Student: How can a small protein grip a patch of loops where aromatic rings lie among charged and polar side chains, with water competing for every hydrogen bond? The target is a low-complexity protein from Cyanophyceae, and the design is a 72-residue minibinder.

Target: MNAEELLQRYAAGERDFTGVKLARVRLLDVNLSRAIFREADLSNASLDWTNLSYADLSYASLKGARLGEAALTGANLEGADLSGVVCGQTGFFDANLSHANLRRAILTETSFDDANLSHADLREASYFSINRCKGATFNETIMPDGSIRNDAV

Starting design: SKEIAFNAIFEMKKIVKRHSPGKSIELTREFLDLFPKDEIEEMLAIFQKHIDYFGLSDEHKDIILNVLKEKV

Co-folded model of the target and the binder:
């Protein structure tokens, strides 16, 4: 599947894209809210300015993806591979990031307000700030420095 | 709903980042005319709660905030 086919199917009302192969896809400034990308391959995709609010990205690969100014409000990212993602002014408000791999993520001005970070792995993430995690849940969360955190902010 | 409100705030963020201040005000007003007052009230509440975390300049925050307040 390519970007044009995806966007045509989404515009036609389709939401289930479970397991699709979209590695390195360029989906800049598109609306994919509520799309189901469960177990999809979005590795190294360019998703800047993309609306992924309330999408199901559980167990998807977003390894190395670009998410600059993307919205992931309320998205399900349980078990997703976000290792090495490049964020900037990215919003994970209310997102489920439980068990997500965020190792080596670049999290410049990235919000996790009200997100579930239980069992998430943030080792070696850059620019992570606890001040951008109001109401977030930490339960067995591996922090950027490798320490374990267990509290709500 | 909270989803509608967040999606709307995301669209207003695009507007203010892509246009001059005057055009941003005009387009934001036109965009918000598509929504009932109760949804705009929810947008305002969410926008105020998270105002520093949408990645907006003070000028862009003021545009969105003032137009939202104008519509309620």
């Amino acid at each position: 599947m390519n970007a044009e086919e995806l966007l045509q199917r989404y515009a036609a009302g389709e939401r289930d894209f479970t397991g699709v192969k979209l590695a390195r896809v360029r989906l800049l400034d598109v609306n994919l809210s509520r799309a189901i990308f469960r177990e999809a391959d979005l590795s190294n995709a360019s998703l800047d300015w993309t609306n992924l609010s309330y999408a199901d990205l559980s167990y998807a690969s977003l390894k190395g993806a670009r998410l600059g100014e993307a919205a992931l409000t309320g998205a399900n990212l349980e078990g997703a591979d976000l290792s090495g993602v490049v964020c900037g002014q990215t919003g994970f408000f209310d997102a489920n990031l439980s068990h997500a791999n965020l190792r080596r993520a670049i999290l410049t001005e990235t919000s996790f307000d009200d997100a579930n970070l239980s069992h998430a792995d943030l080792r070696e993430a850059s620019y992570f700030s606890i001040n951008r995690c109001k109401g977030a849940t930490f339960n067995e969360t591996i922090m950027p420095d490798g320490s374990i955190r267990n509290d709500a902010v | 709903s909270k989803e509608i409100a967040f999606n709307a705030i995301f669209e207003m963020k695009k507007i203010v980042k892509r246009h001059s201040p005057g055009k941003s005000i005009e387009l934001t007003r036109e965009f918000l005319d598509l929504f009932p007052k109760d949804e705009i009230e929810e947008m305002l509440a969410i926008f105020q709660k998270h105002i520093d975390y949408f990645g907006l300049s003070d000028e862009h925050k003021d545009i969105i905030l003032n137009v939202l307040k104008e519509k309620v």

Tutor: It has to match both shape and charge. All structures and binding effects here are computed predictions, not measurements. Each round mutates the best design so far, the incumbent, and is judged against it.

Student: The first round is T28I+H60Q, in the binder's second and fourth helices. The start has no reliable bound model, so the old contacts are unknown. What does the pair do to binding?

Tutor: It strengthens predicted binding, and this variant becomes the incumbent. Neither new residue keeps a steady contact with the target, so contacts don't explain the gain, and neither mutation can be credited alone.

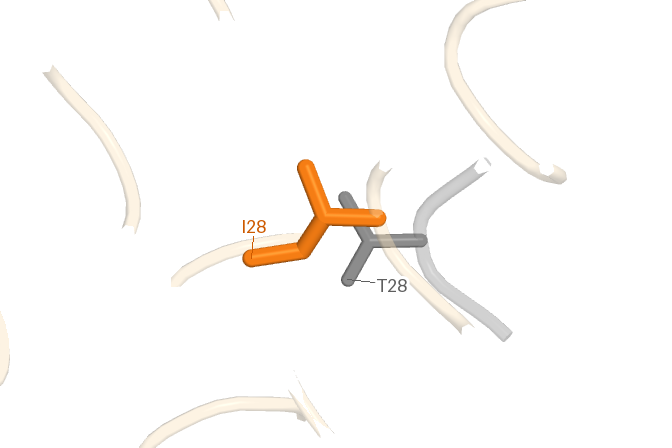
T28I, with the old side chain gray and the new one orange; target residues, blue in close-ups, are too distant to appear here. Dashes in these pictures mark polar contacts in a single prediction; a bond that most other predictions lack is treated as absent in the text.

Student: In the binder's first helix, Phe6 rests on target Thr73 and Phe93, and Phe10 on target Asn51 and Ala71. After F6Y+F10Q, does it bind more or less avidly?

Tutor: Far less avidly, the predictions suggest, with no dependable placement on the target. Both mutations add polarity, which may spoil nonpolar packing. The incumbent stays.

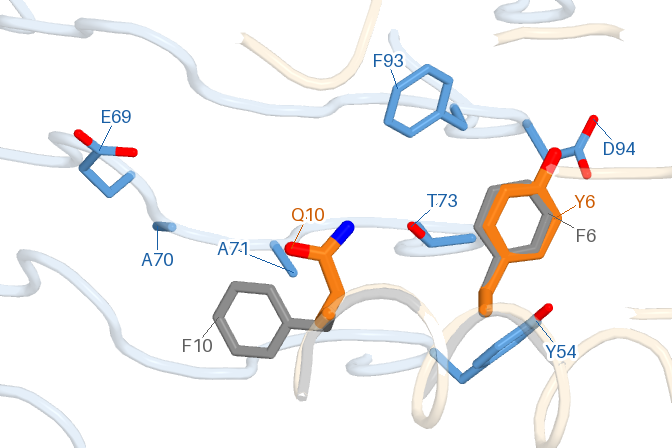
F6Y+F10Q laid onto the earlier design's pose, near target Ala71, Thr73 and Phe93.

Student: On that helix, Glu3 lies against target Arg34 and Tyr54, salt-bridging the arginine, while Asn7 hydrogen-bonds to target Asn51. Does E3W+N7T hurt binding?

Tutor: Yes, predicted binding suffers badly, and the pair is dropped. No clear complex emerges. Tryptophan lacks the charge and threonine may lack the reach; either could be responsible.

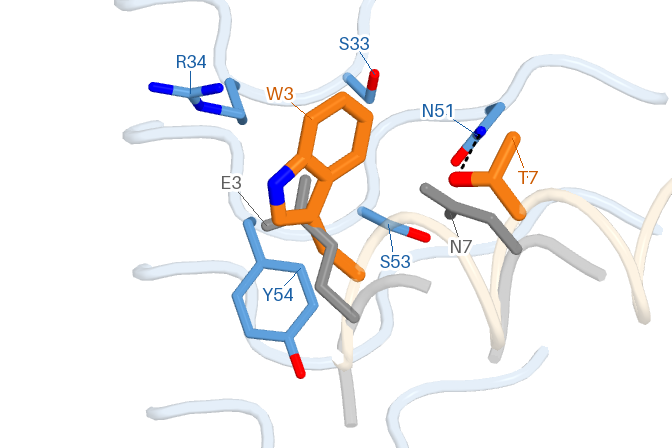
E3W+N7T beside target Arg34, Asn51 and Tyr54.

Student: Binder Lys14, also in the first helix, pairs with target Asp29 and leans on Trp49. The binder's loop residue Gly55 grazes target Gln89. Would K14M+G55S bind more weakly than the incumbent, or more strongly?

Tutor: Much more weakly, by prediction, and its placement becomes uncertain. Methionine cannot form the salt bridge, a plausible cause, though serine might also strain the loop.

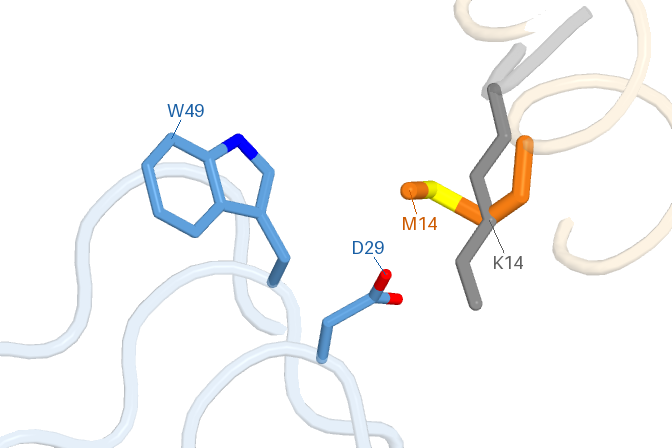
K14M with target Asp29 and Trp49.

Student: In that binder loop, Tyr53 and Phe54 both touch target Phe93. The tyrosine also meets target Asn131 and Arg132, hydrogen-bonding to the Asn131 backbone. Which way does Y53F+F54L move binding?

Tutor: Neither way appreciably in the model, so the incumbent stays. Binder Phe53 keeps target Asn131 and Arg132 as neighbours, and Leu54 still reaches target Phe93. The lost hydrogen bond seems dispensable in this pairing.

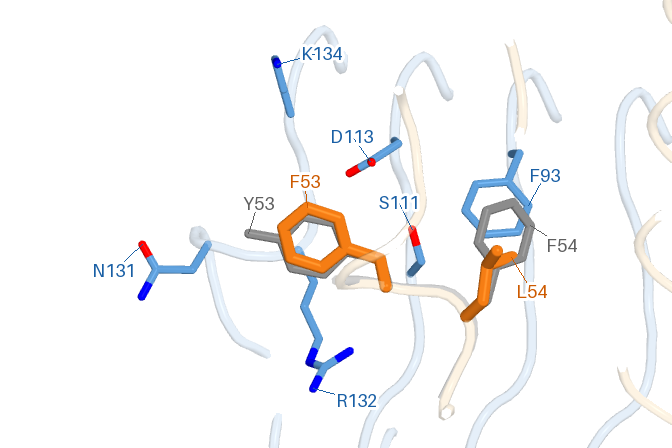
Y53F+F54L near target Phe93, Asn131 and Arg132.

Student: Binder His50, in the third helix, sits against target Phe93 and Asp113 and hydrogen-bonds to the aspartate. Does H50R leave binding unchanged?

Tutor: No, computed binding falls steeply, leaving no trustworthy pose. Arginine could complement the acid, but it probably fits this spot less well than the compact ring.

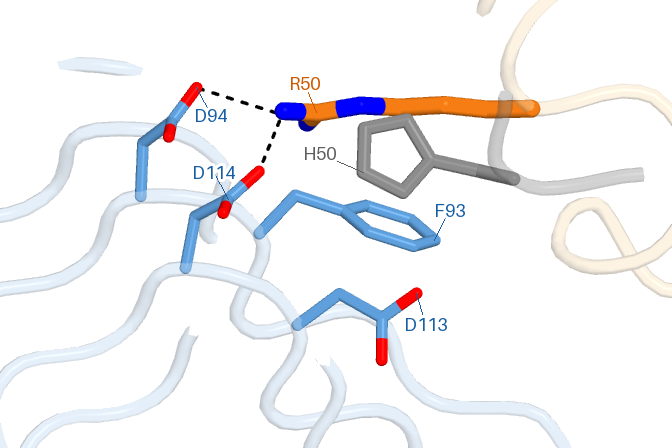
H50R among target Phe93, Asp94, Asp113 and Asp114.

Student: What does E3M do to binding, replacing the glutamate that meets target Arg34 and Tyr54?

Tutor: It greatly weakens predicted binding, and the complex is no longer well defined. Methionine offers similar length without charge, suggesting that packing alone is insufficient here.

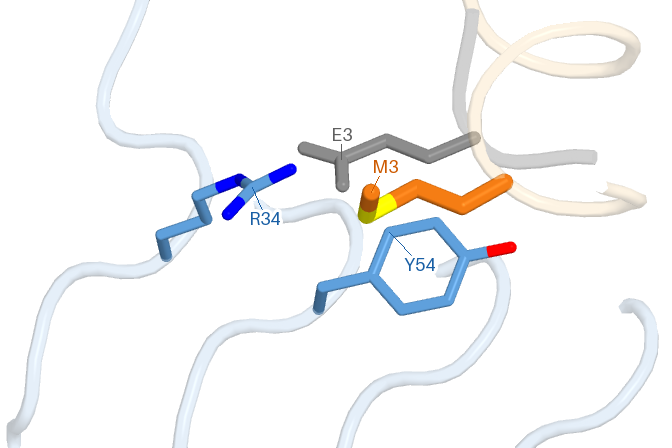
E3M beside target Arg34 and Tyr54.

Student: F6N+D52S changes the ring on target Thr73 and Phe93, plus a loop aspartate that brushes target Arg132. Is binding more avid or less?

Tutor: Much less avid, the model indicates, with no settled docking. Trading a broad nonpolar ring for a small amide may cost packing, although D52S could contribute.

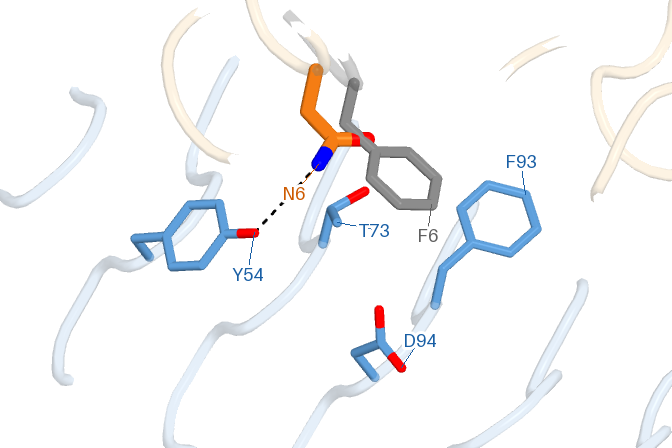
F6N near target Tyr54, Thr73 and Phe93.

Student: Does Y53R hurt binding? It replaces the tyrosine lying against target Phe93, Asn131 and Arg132.

Tutor: No, it helps predicted binding greatly, and joins T28I+H60Q in the incumbent. Arginine keeps the contacts with target Phe93 and Arg132 and the hydrogen bond to the Asn131 backbone, while adding contact with Ser111 and a salt bridge to Asp113. The gain could come from that charge pairing or from removing an awkward aromatic ring.

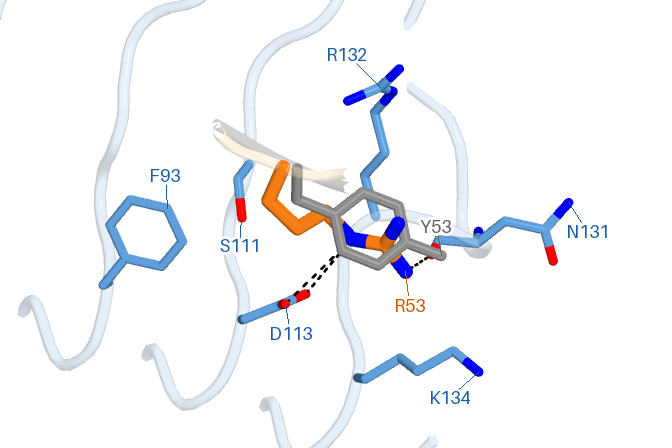
Y53R with target Phe93, Ser111, Asp113, Asn131 and Arg132.

Student: Binder Phe6 still touches target Thr73 and Phe93, and His50 touches target Phe93 and Asp113. Would F6W+H50E be weaker or stronger than this incumbent?

Tutor: Far weaker is the expectation, and no convincing complex appears. Tryptophan may be too bulky, and glutamate may repel target Asp113, but their effects aren't separated.

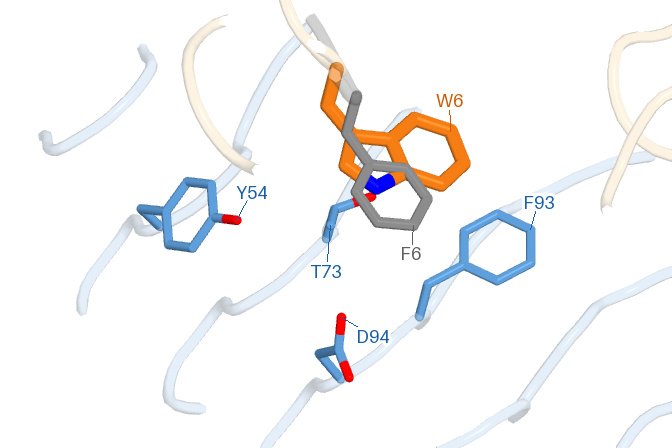
F6W near target Thr73, Phe93 and Asp94.

Student: Binder Phe10 now covers target Trp49, Asn51 and Ala71, while Lys14 meets target Asp29 and Trp49. In which direction does F10L+K14R take binding?

Tutor: Sharply downward in the predictions, with the binding geometry unresolved. Leucine may cover less surface than the ring, and arginine alters shape despite keeping the charge. Neither is carried forward.

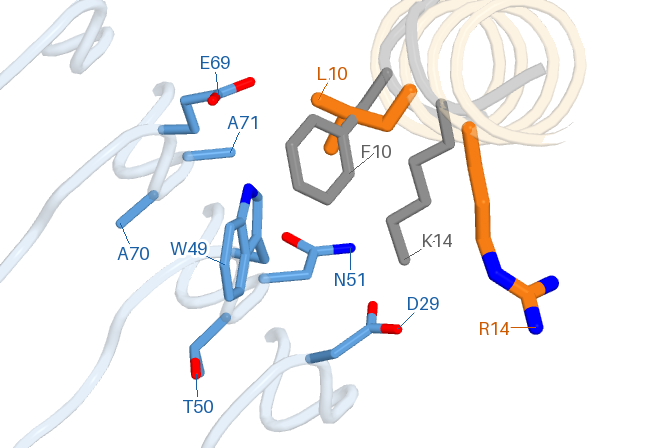
F10L+K14R beside target Asp29, Trp49, Asn51 and Ala71.

Student: F6I+R18L replaces the ring on target Thr73 and Phe93, and a first-helix arginine paired with target Asp29. Is binding unchanged?

Tutor: No, modelled binding drops a long way, and the binder cannot be placed reliably. Leucine forfeits the salt bridge, and branched isoleucine may substitute poorly for a flat ring.

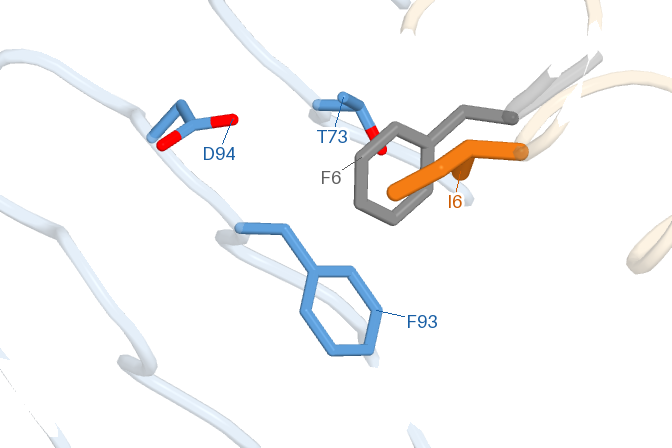
F6I with target Thr73, Phe93 and Asp94.

Student: What does E3Q do to binding? That glutamate touches target Tyr54 and forms the salt bridge with Arg34.

Tutor: It weakens predicted binding severely. Glutamine still touches both residues and hydrogen-bonds to target Arg34, but the salt bridge is gone. Since shape hardly changes, this and E3M point to the negative charge as what matters.

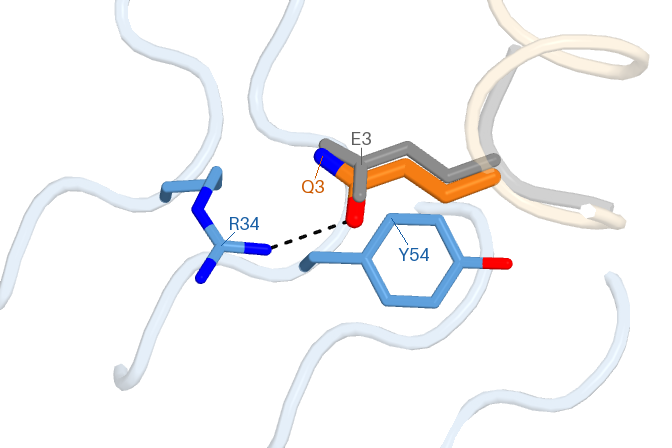
E3Q beside target Arg34 and Tyr54.

Student: With binder His50 against target Phe93 and Asp113, and Gly55 just reaching target Gln89, does H50R+G55T bind more or less avidly?

Tutor: Far less avidly, as modelled. Arginine touches target Phe93 and bridges to Asp94 and Asp114, leaving Asp113, while threonine rests on target Gln89. Elsewhere, binder Lys13 loses target Trp49, binder Lys49 its bridge to target Asp114, and binder Arg53 its contact with target Ser111. The new salt bridges seem to come at the expense of the wider fit.

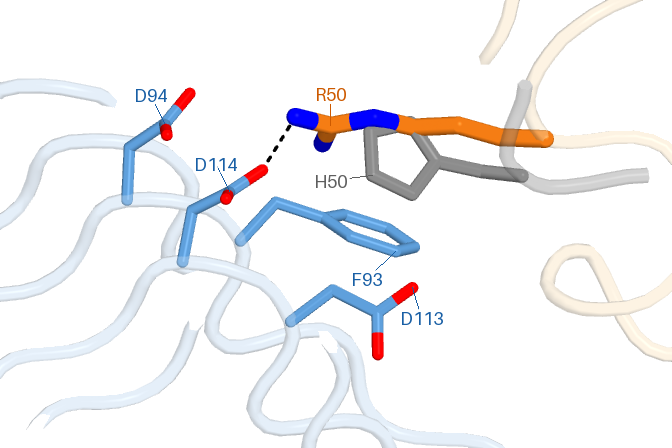
H50R near target Phe93, Asp94, Asp113 and Asp114.

Student: Binder Lys14 pairs with target Asp29, and Arg53 with target Asp113. Does K14R+R53D hurt binding?

Tutor: Yes, the computed loss is large. Binder Arg14 keeps the lysine's contacts and adds a hydrogen bond to the backbone of target Trp49. Binder Asp53 touches target Phe93 and Ser111 and pairs with Arg132, but sits near target Asp113. Repulsion between those acids is a likely cause, though neither mutation is isolated.

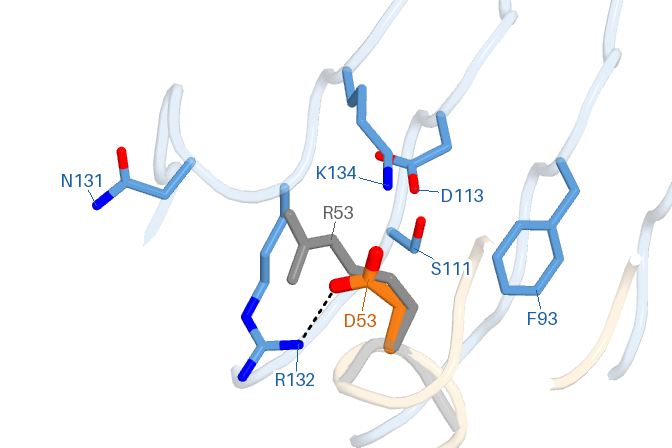
R53D with target Phe93, Ser111, Asp113 and Arg132.

Student: Binder His50 and Phe54 share target Phe93, with the histidine also bonded to target Asp113. Would H50R+F54V be weaker or stronger?

Tutor: Much weaker, the model suggests, without a credible bound arrangement. H50R alone is damaging on the earlier incumbent, so this says little about valine.

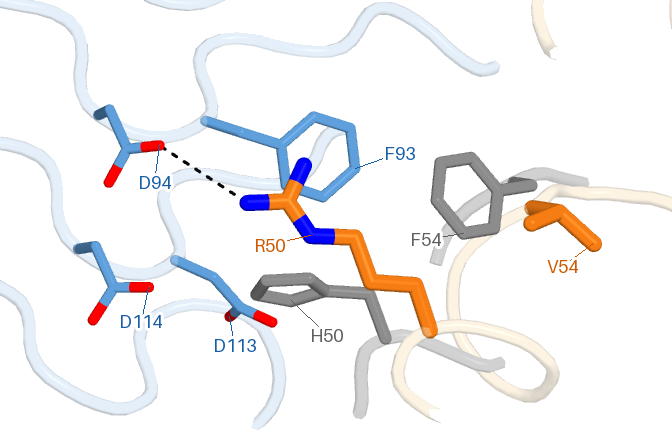
H50R+F54V near target Phe93 and Asp113.

Student: Which way does binding go with H50N, at that same contact with target Phe93 and Asp113?

Tutor: Steeply downward by prediction, and the pose is again doubtful. Asparagine can hydrogen-bond but has no ring. Together with the arginine and glutamate variants, this suggests that histidine's shape and bonding geometry both matter.

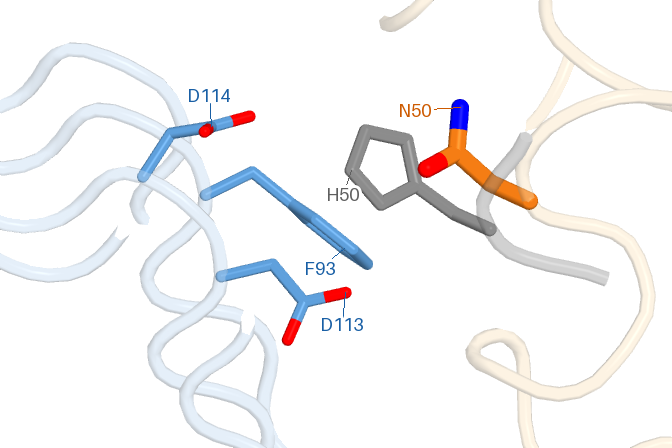
H50N beside target Phe93, Asp113 and Asp114.

Student: Binder Arg53 touches target Phe93, Ser111 and Arg132, bridges to Asp113 and bonds to the Asn131 backbone. Does R53A leave binding unchanged?

Tutor: Yes, predicted binding is about the same, and the incumbent keeps arginine. Alanine touches only target Phe93, so the salt bridge hardly explains the gain from Y53R. Shedding the aromatic ring without introducing an acid better fits all the variants here, though that remains an inference.

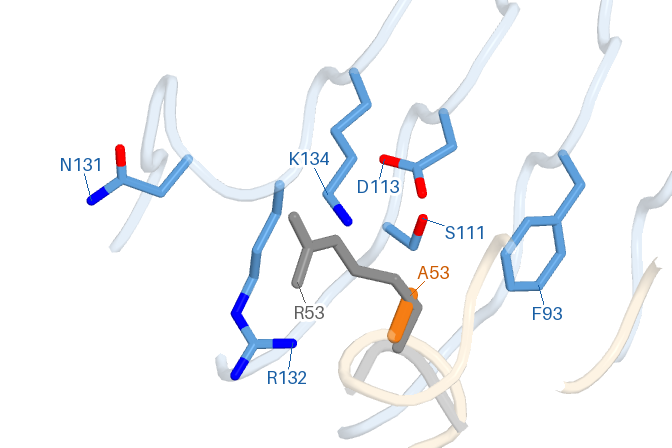
R53A with target Phe93, Ser111, Asp113 and Asn131.

Student: Binder Lys2, in the first helix, forms a salt bridge with target Asp94. What does K2R do to binding?

Tutor: Nothing notable; modelled binding holds steady, and lysine stays. Arginine pairs with both target Asp94 and Asp114, but the cost of stripping water from the charges may offset the extra attraction.

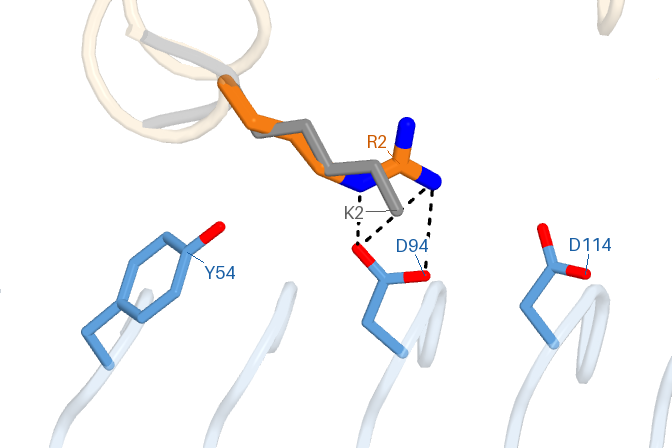
K2R near target Tyr54, Asp94 and Asp114.

Student: Which design comes out best overall?

Tutor: The one carrying T28I+H60Q+Y53R. It is predicted to bind far better than the start, with a confidently modelled interface.

Final design: SKEIAFNAIFEMKKIVKRHSPGKSIELIREFLDLFPKDEIEEMLAIFQKHIDRFGLSDEQKDIILNVLKEKV

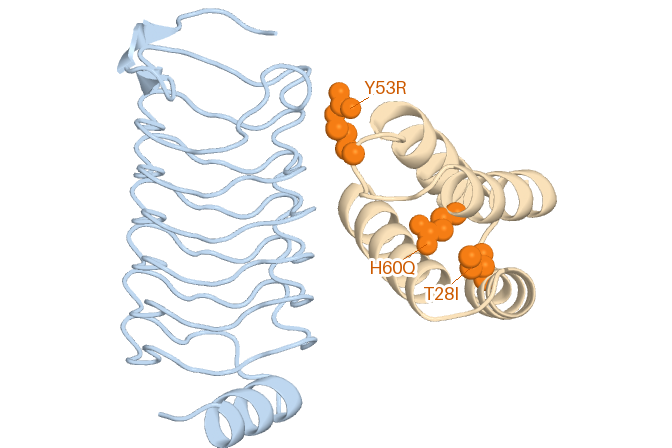
The whole final complex, with the target pale blue, the binder pale orange and side chains that differ from the start as orange spheres.

Student: So what does this target want from a binder?

Tutor: The predictions favor nonpolar packing bordered by matching charges. Along the binder's first helix, the clearest need is an acid at position 3, facing target Arg34. They also favor Phe6 on target Thr73 and Phe93, Asn7 bonded to target Asn51, Phe10 on target Trp49 and Ala71, and Lys14 and Arg18 beside target Asp29, though that evidence comes from paired mutations. Either lysine or arginine serves at position 2. Binder Lys13 and Lys17 pair with target Glu69, and binder Lys49 with target Asp114, but their importance is untested.

Around target Phe93 and Asp113, the predictions favor histidine at binder position 50, arginine or alanine at 53, and a sizeable hydrophobic residue such as phenylalanine or leucine at 54. They disfavor neutralizing binder Glu3, replacing His50, and putting an aromatic ring or, probably, an acid at 53. Extra salt bridges alone promise no predicted gain, especially when they disturb contacts already in place.